# Shaping a minibinder for a Nitrospira MPN domain protein

The target, an MPN domain-containing protein from Nitrospira: MADLVIPKSIREDIIAHAKELTPYECCGLLAGNNGVVSHLYRIKNIVAMEGAQNLSSFDSAKAAHLERLSPEERAEIAFVMDMQDFSSAKKDMRNNGLDLQVVYHSHPHDPARPSITDIKIATDYEEIWPKINLPLPAYLIVSLMNTEPDTKTYWIKSGHVTPADILIR

The starting binder, 80 residues long: MDRTFASGRTPEEEAEIYAEIFGLSPEKKRELLEKIRRIYEYVRELWEEAKASGNPRRRRAVRFLAAMLAIRAALEVLRR

Here is the predicted structure of the unmutated complex.
Amino acid sequence: MADLVIPKSIREDIIAHAKELTPYECCGLLAGNNGVVSHLYRIKNIVAMEGAQNLSSFDSAKAAHLERLSPEERAEIAFVMDMQDFSSAKKDMRNNGLDLQVVYHSHPHDPARPSITDIKIATDYEEIWPKINLPLPAYLIVSLMNTEPDTKTYWIKSGHVTPADILIR
Amino acid sequence: MDRTFASGRTPEEEAEIYAEIFGLSPEKKRELLEKIRRIYEYVRELWEEAKASGNPRRRRAVRFLAAMLAIRAALEVLRR
């Protein structure tokens, strides 16, 4: 039995979100019940806020600068969820009887594998989820490194990463 | 003017959002607000240096630091 069931349309919406935010990471939440995802919430990545006023017209000088970054430097680009967007999503989940199932983010230039920073962020949030009455989510990463987008999903607990068993339908 | 350079919100607005997420008492919300104010005073020089550098990666790093310190401050307040 799969750990999570994700509708094909939601996977496509995650990919679309990732493409809109490149070269910055996007992030968001998938909600549902008992591992069956039914809702997607796009969450603003506050690390990319100065780029927000340039989302529709990406600055070419910034693009040239980003392309000169080493692979290690690009892997250090992180995401941080906007707490207002998160709070609103949490209210909507409660109002609709939904549980958090997945936190997703994108890697515009890296494989669909958690970075050291991703693991640290997940570890910091691990204590948060039960305190705000949400289950421990899986972490989905969409990579745009290659022409064909790649999505992989993981459980991250106490710094340990294991693959999640996903069914796309 | 007291808007945080990480989120674009005031410390009061941030504390209200965190209080809502964590279900903080008014007393704990006030404690968190004071911690948020101190965080932004602590990182202010780093932010000005990051702006002066012209390097958007440095600005993102300072935003990341400020945001993570605020989340950890909220956890600290909740634990007490």
């Amino acid at each position: 039995m799969a750990d999570l069931v994700i509708p094909k349309s939601i996977r496509e919406d995650i990919i679309a979100h990732a493409k809109e935010l490149t070269p910055y990471e996007c992030c968001g939440l998938l909600a549902g019940n008992n591992g069956v995802v039914s809702h997607l919430y796009r969450i603003k990545n506050i690390v990319a806020m100065e780029g927000a006023q340039n989302l529709s017209s990406f600055d070419s000088a910034k693009a040239a600068h980003l392309e000169r970054l080493s692979p290690e430097e690009r892997a250090e680009i992180a995401f941080v969820m906007d707490m207002q967007d998160f709070s609103s999503a949490k209210k909507d989940m409660r109002n609709n009887g939904l549980d958090l199932q997945v936190v997703y983010h994108s890697h515009p230039h890296d494989p669909a594998r958690p970075s050291i920073t991703d693991i640290k962020i997940a570890t910091d949030y691990e204590e948060i989820w039960p305190k705000i009455n949400l289950p421990l989510p899986a972490y989905l990463i969409v990579s745009l490194m290659n022409t064909e987008p790649d999505t992989k999903t993981y459980w991250i607990k106490s710094g340990h990463v294991t693959p999640a068993d996903i069914l796309i339908r | 003017m007291d808007r945080t350079f990480a989120s674009g919100r005031t410390p009061e607005e941030e504390a209200e959002i965190y209080a809502e997420i964590f279900g903080l008492s008014p007393e704990k919300k006030r404690e968190l607000l004071e911690k948020i104010r101190r965080i932004y005073e602590y990182v202010r020089e780093l932010w000005e240096e990051a702006k002066a550098s012209g390097n958007p990666r440095r600005r993102r790093a300072v935003r990341f630091l400020a945001a993570m310190l605020a989340i950890r401050a909220a956890l600290e307040v909740l634990r007490r």

The site combines hydrophobic target residues, including Met83, Phe86, Ile128 and Ile132, with acidic ones such as Glu50, Asp82 and Asp124. The binder meets it with an opening loop and helices 1 and 3.

Nothing here was measured: every structure and every effect on binding is a model's prediction. Each candidate is compared with the reference, the best design so far, and its swaps are numbered along the binder.

## The hydrophobic patch and the loops

What does Phe22Tyr + Asn55Glu do?

Prediction: it comes out far behind, with no reliable pose. Phe22, in helix 1, rests on the target's Ile128 and Ile132, where a hydroxyl may be unwelcome. Loop residue Asn55 has no lasting target contact, but either swap could be responsible.

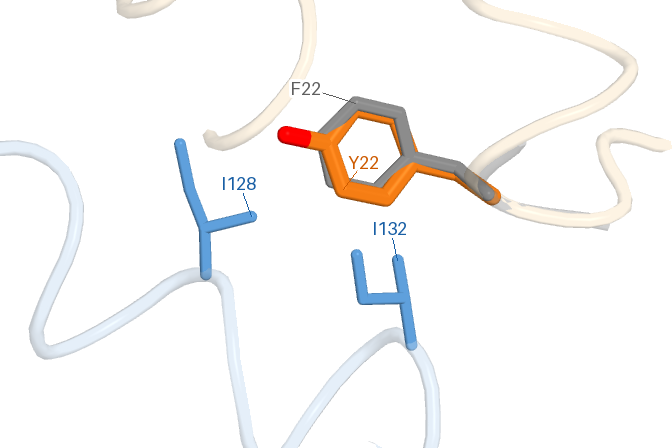
Phe22Tyr laid onto the reference pose near Ile128 and Ile132, with the old side chain gray, the new one orange and target residues blue. The close-ups each come from a single predicted structure, whose polar contacts are dashed; the description keeps to bonds found in a majority of the models.

How does Arg9Glu + Phe64Tyr fare?

Prediction: binding is expected to be much weaker, and the model cannot place the binder confidently. Arg9, in the opening loop, forms a salt bridge with the target's Asp82, which glutamate would likely repel. Phe64, in helix 3, lies against the target's Val47, Ala78 and Val80; the effect of its added hydroxyl cannot be separated out.

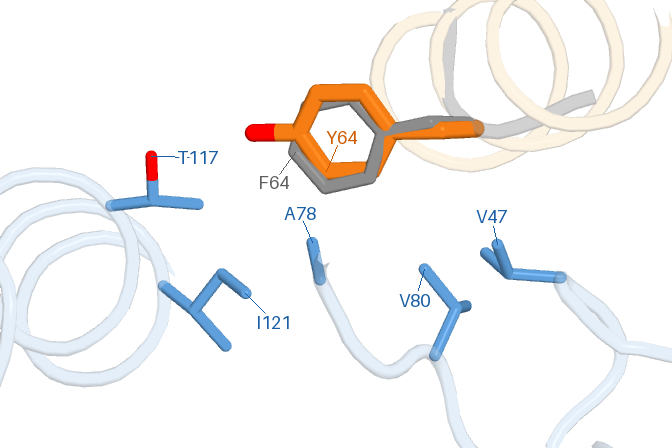
Phe64Tyr laid onto the reference pose near the target's Val47, Ala78 and Val80.

What about Arg9Gln + Ile17Leu?

Prediction: the calculation strongly disfavors it, finding no dependable pose. Neutral glutamine cannot make the salt bridge to the target's Asp82, while leucine reshapes a helix 1 side chain that sits against the target's Met83 and Gln84. Either could matter.

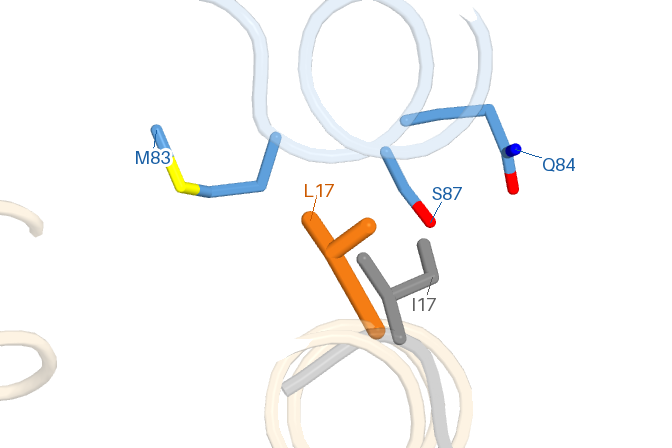
Ile17Leu laid onto the reference pose near the target's Met83, Gln84 and Ser87.

## The end of helix 3 and the Asp82 contact

How does Leu75Lys, in helix 3, compare?

Prediction: it binds worse in the model. Lysine keeps leucine's contacts with the target's Glu127 and Ile128 and adds a hydrogen bond to the backbone of Asp124. That bond may not repay the cost of drawing a charged group partly out of water.

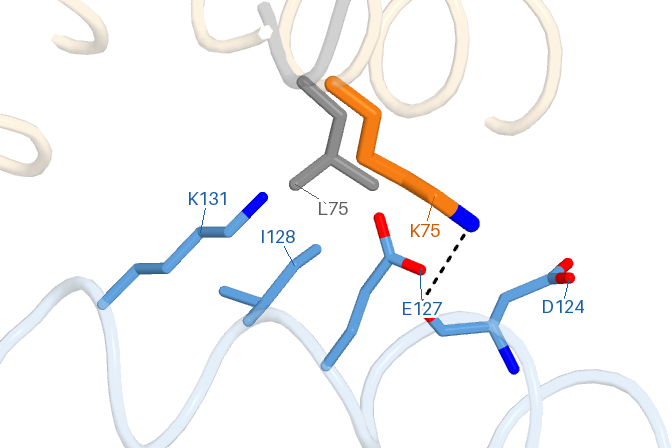
Leu75Lys beside the target's Asp124, Glu127 and Ile128.

What happens with Arg9Thr alone?

Prediction: binding is severely impaired in the calculation, and the pose becomes uncertain. Threonine is short and neutral, so it cannot replace the salt bridge to the target's Asp82. Losing that pairing could explain all three results at this position.

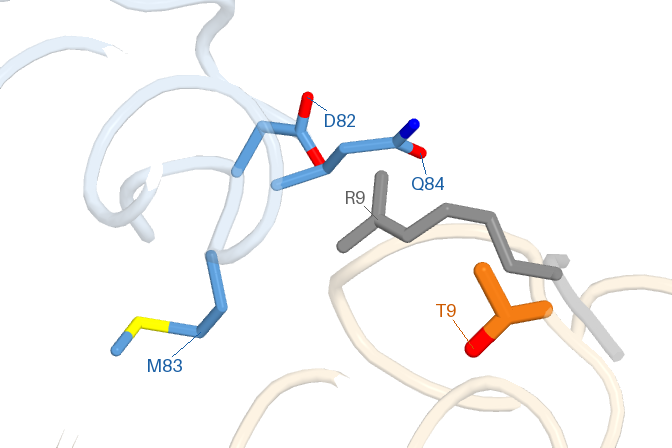
Arg9Thr laid onto the reference pose near the target's Asp82, Met83 and Gln84.

And Leu75Asn + Leu78Ile?

Prediction: this candidate comes out behind, and the pose shifts. Asn75 hydrogen-bonds to the backbone of the target's Asp124 and retains Ile128 but loses Glu127. Ile78, like the leucine before it, touches the target's Lys131. Two swaps blur the cause, though the lysine result also suggests that position 75 prefers a nonpolar residue.

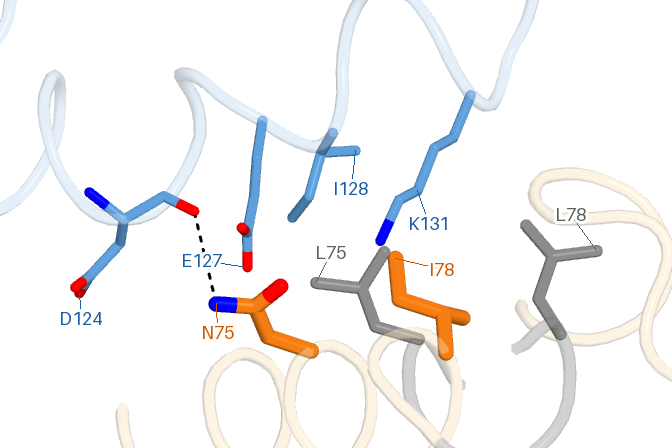
Leu75Asn + Leu78Ile beside the target's Asp124, Glu127, Ile128 and Lys131.

## Helix 1 and its surroundings

Where does Tyr18Phe + Ile21Val land?

Prediction: it is expected to be a weaker binder. Phe18 keeps tyrosine's contact with the target's Met83. Val21 still meets the target's Met83, Phe86 and Ser87 but no longer reaches Ile132. The binder shifts, gaining some contacts while its Arg60 leaves the target's Tyr24 and Val47. Valine may underfill the patch, though it is not tested alone.

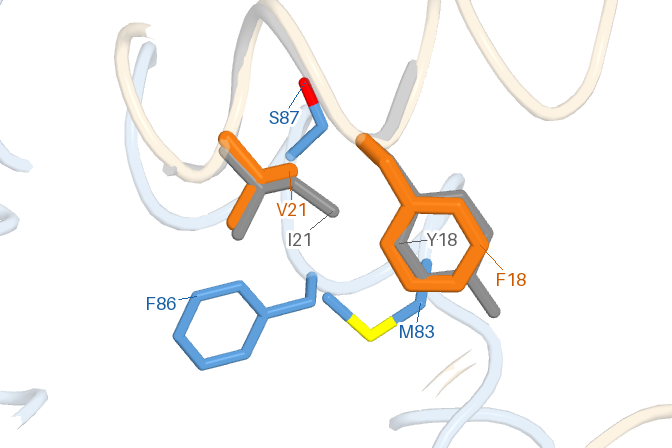
Tyr18Phe + Ile21Val, with the old binder laid onto the new pose, near the target's Met83, Phe86 and Ser87.

What does Ala6Val + Leu65Glu bring?

Prediction: it is favored by the calculation, and both swaps enter the reference. Loop position 6 only grazes the target's Ile46 and Met49 with either residue, and position 65 in helix 3 has no consistent target contact before or after. The binder's Phe64 picks up the target's Thr117, but the contacts offer no clear explanation.

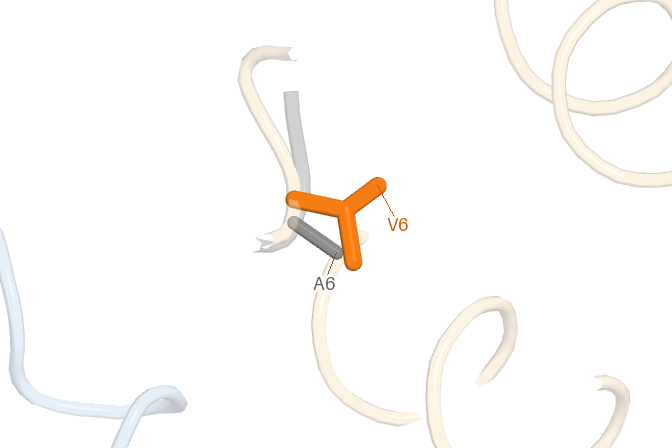
Ala6Val, with no target residue close enough to be drawn.

How does Ile21Lys do?

Prediction: it falls far behind, without a trustworthy pose. Ile21 nestles among the target's Met83, Phe86, Ser87 and Ile132. Lysine would bring a charge into this mostly greasy patch, probably with no partner to offset it.

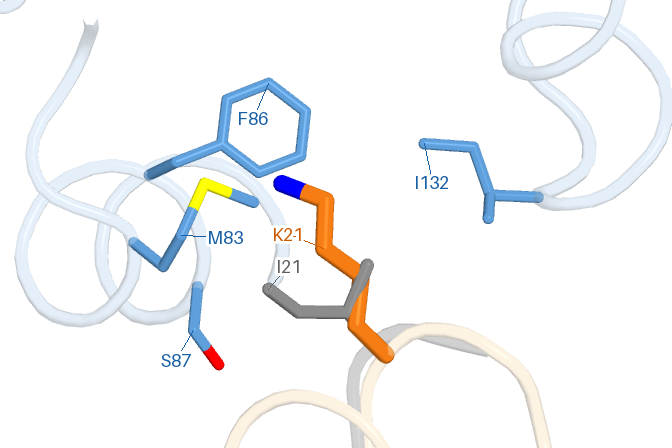
Ile21Lys laid onto the reference pose near the target's Met83, Phe86, Ser87 and Ile132.

What comes of Ile17Leu + Arg72Met?

Prediction: modelled binding is much worse, and no convincing pose emerges. Methionine cannot keep the salt bridge from Arg72, in helix 3, to the target's Asp124. Leucine again alters the side chain facing the target's Met83 and Gln84. Both Ile17Leu candidates also remove a salt bridge, so leucine's own effect remains unknown.

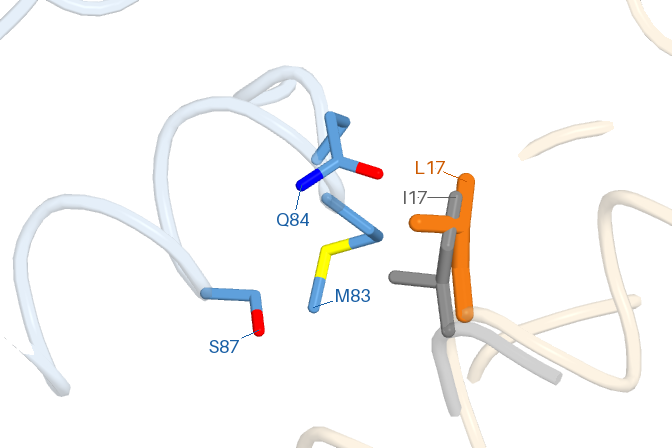
Ile17Leu laid onto the reference pose beside the target's Met83, Gln84 and Ser87.

## Along helix 3 and out to the edges

What is the effect of Phe64Gln?

Prediction: binding improves in the model, making this the reference. Phenylalanine lies against the target's Val47, Ala78, Val80, Thr117 and Ile121. Glutamine instead touches the target's Ile77 and Ala78 and hydrogen-bonds to the backbone of Glu76 and Ala78. Its amide probably satisfies backbone groups that a phenyl ring can only cover.

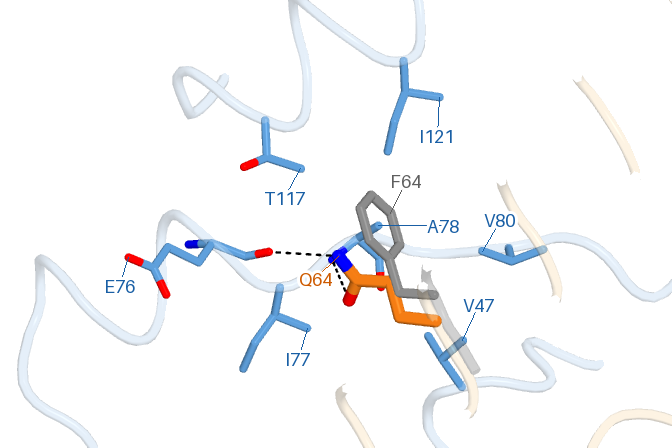
Phe64Gln among the target's Val47, Glu76, Ile77, Ala78 and Val80.

How about Glu20Met + Arg57Tyr?

Prediction: it comes out ahead, and both swaps are kept. In helix 1, Met20 gives up a salt bridge to the target's Lys91, only brushing it and Ser87. In helix 3, Tyr57 trades salt bridges with the target's Glu73 and Glu76 for packing against both and Ile77.

Nearby, the binder's Pro56 gains contact with the target's Leu69, while Arg59 and Arg60 form salt bridges to the target's Glu67 and Glu25, respectively. This end of helix 3 may be seated better, but neither swap can take sole credit.

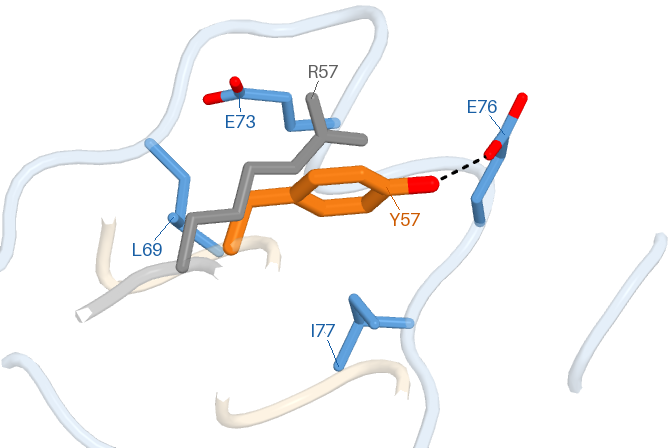
Arg57Tyr beside the target's Leu69, Glu73, Glu76 and Ile77.

What follows from Ile17Glu?

Prediction: the calculation heavily disfavors it and leaves the pose unresolved. Isoleucine offers a nonpolar surface to the target's Met83 and Gln84. A carboxylate there is probably costly to bury, especially near the target's Asp82.

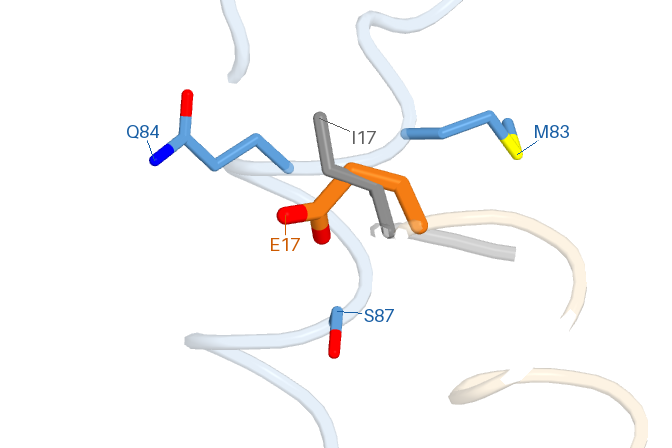
Ile17Glu near the target's Met83, Gln84 and Ser87.

How does Gln64Arg turn out?

Prediction: it is expected to be a far weaker binder. Arginine touches the target's Val80 but loses Val47 and the backbone hydrogen bonds to Glu76 and Ala78. Despite some new packing elsewhere, the binder's Pro56 loses its contacts and Arg59 its salt bridge to the target's Glu67. Arginine seems a poor match for the geometry that glutamine fits.

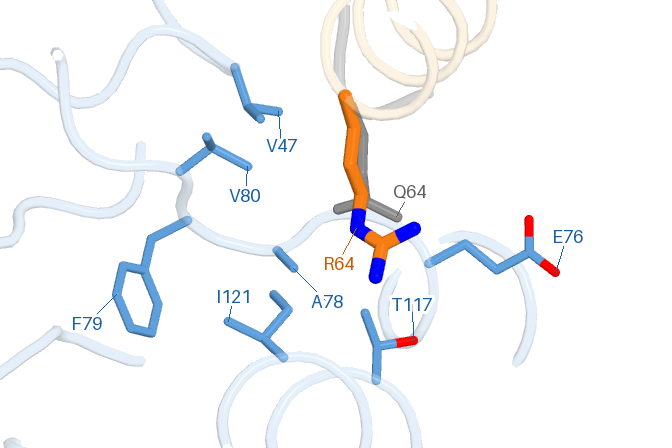
Gln64Arg among the target's Val47, Glu76, Ala78 and Val80.

What does Thr4Lys + Glu14Ala do?

Prediction: it trails by a wide margin, with no settled pose. Thr4, in the opening loop, rests on the target's Glu50, and Glu14, in helix 1, only skims the target's Met83. These modest contacts do not explain so large a drop.

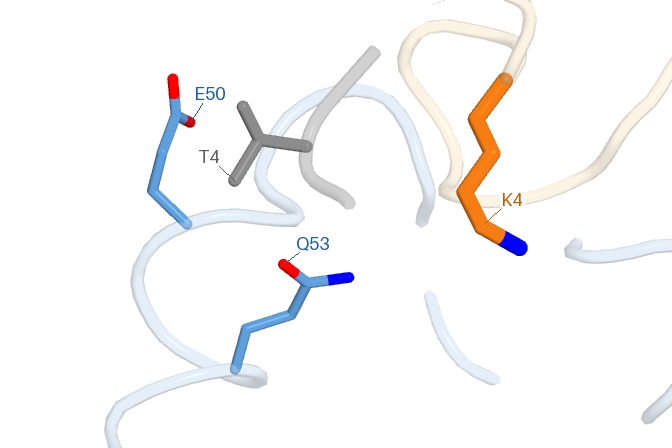
Thr4Lys laid onto the reference pose near the target's Glu50 and Gln53.

## The whole interface

The best design carries Ala6Val + Glu20Met + Arg57Tyr + Phe64Gln + Leu65Glu. It is predicted to bind far better than the start, with a confidently modelled interface.

Its sequence: MDRTFVSGRTPEEEAEIYAMIFGLSPEKKRELLEKIRRIYEYVRELWEEAKASGNPYRRRAVRQEAAMLAIRAALEVLRR

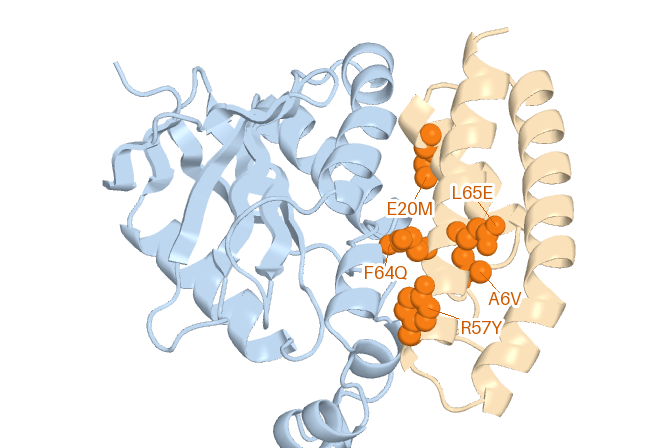
The final complex, with the target pale blue, the binder pale orange and side chains that differ from the start as orange spheres.

The predictions favor a nonpolar helix 1 face, with Ile17 and Ile21 against the target's Met83 and its neighbors, and Phe22 alongside. They also favor Arg9 opposite the target's Asp82, Leu75 beside its Ile128, and a neutral amide, Gln64, bonding to the backbone of its Glu76 and Ala78. Tyr57 and the salt bridge from Arg72 to the target's Asp124 belong to the favored design, though neither was tested alone.

The calculations argue against removing Arg9, placing charges at binder positions 17 or 21, making position 75 polar, or putting arginine at 64. Although much of the site is acidic, the predicted benefit of a positive charge depends on where it sits.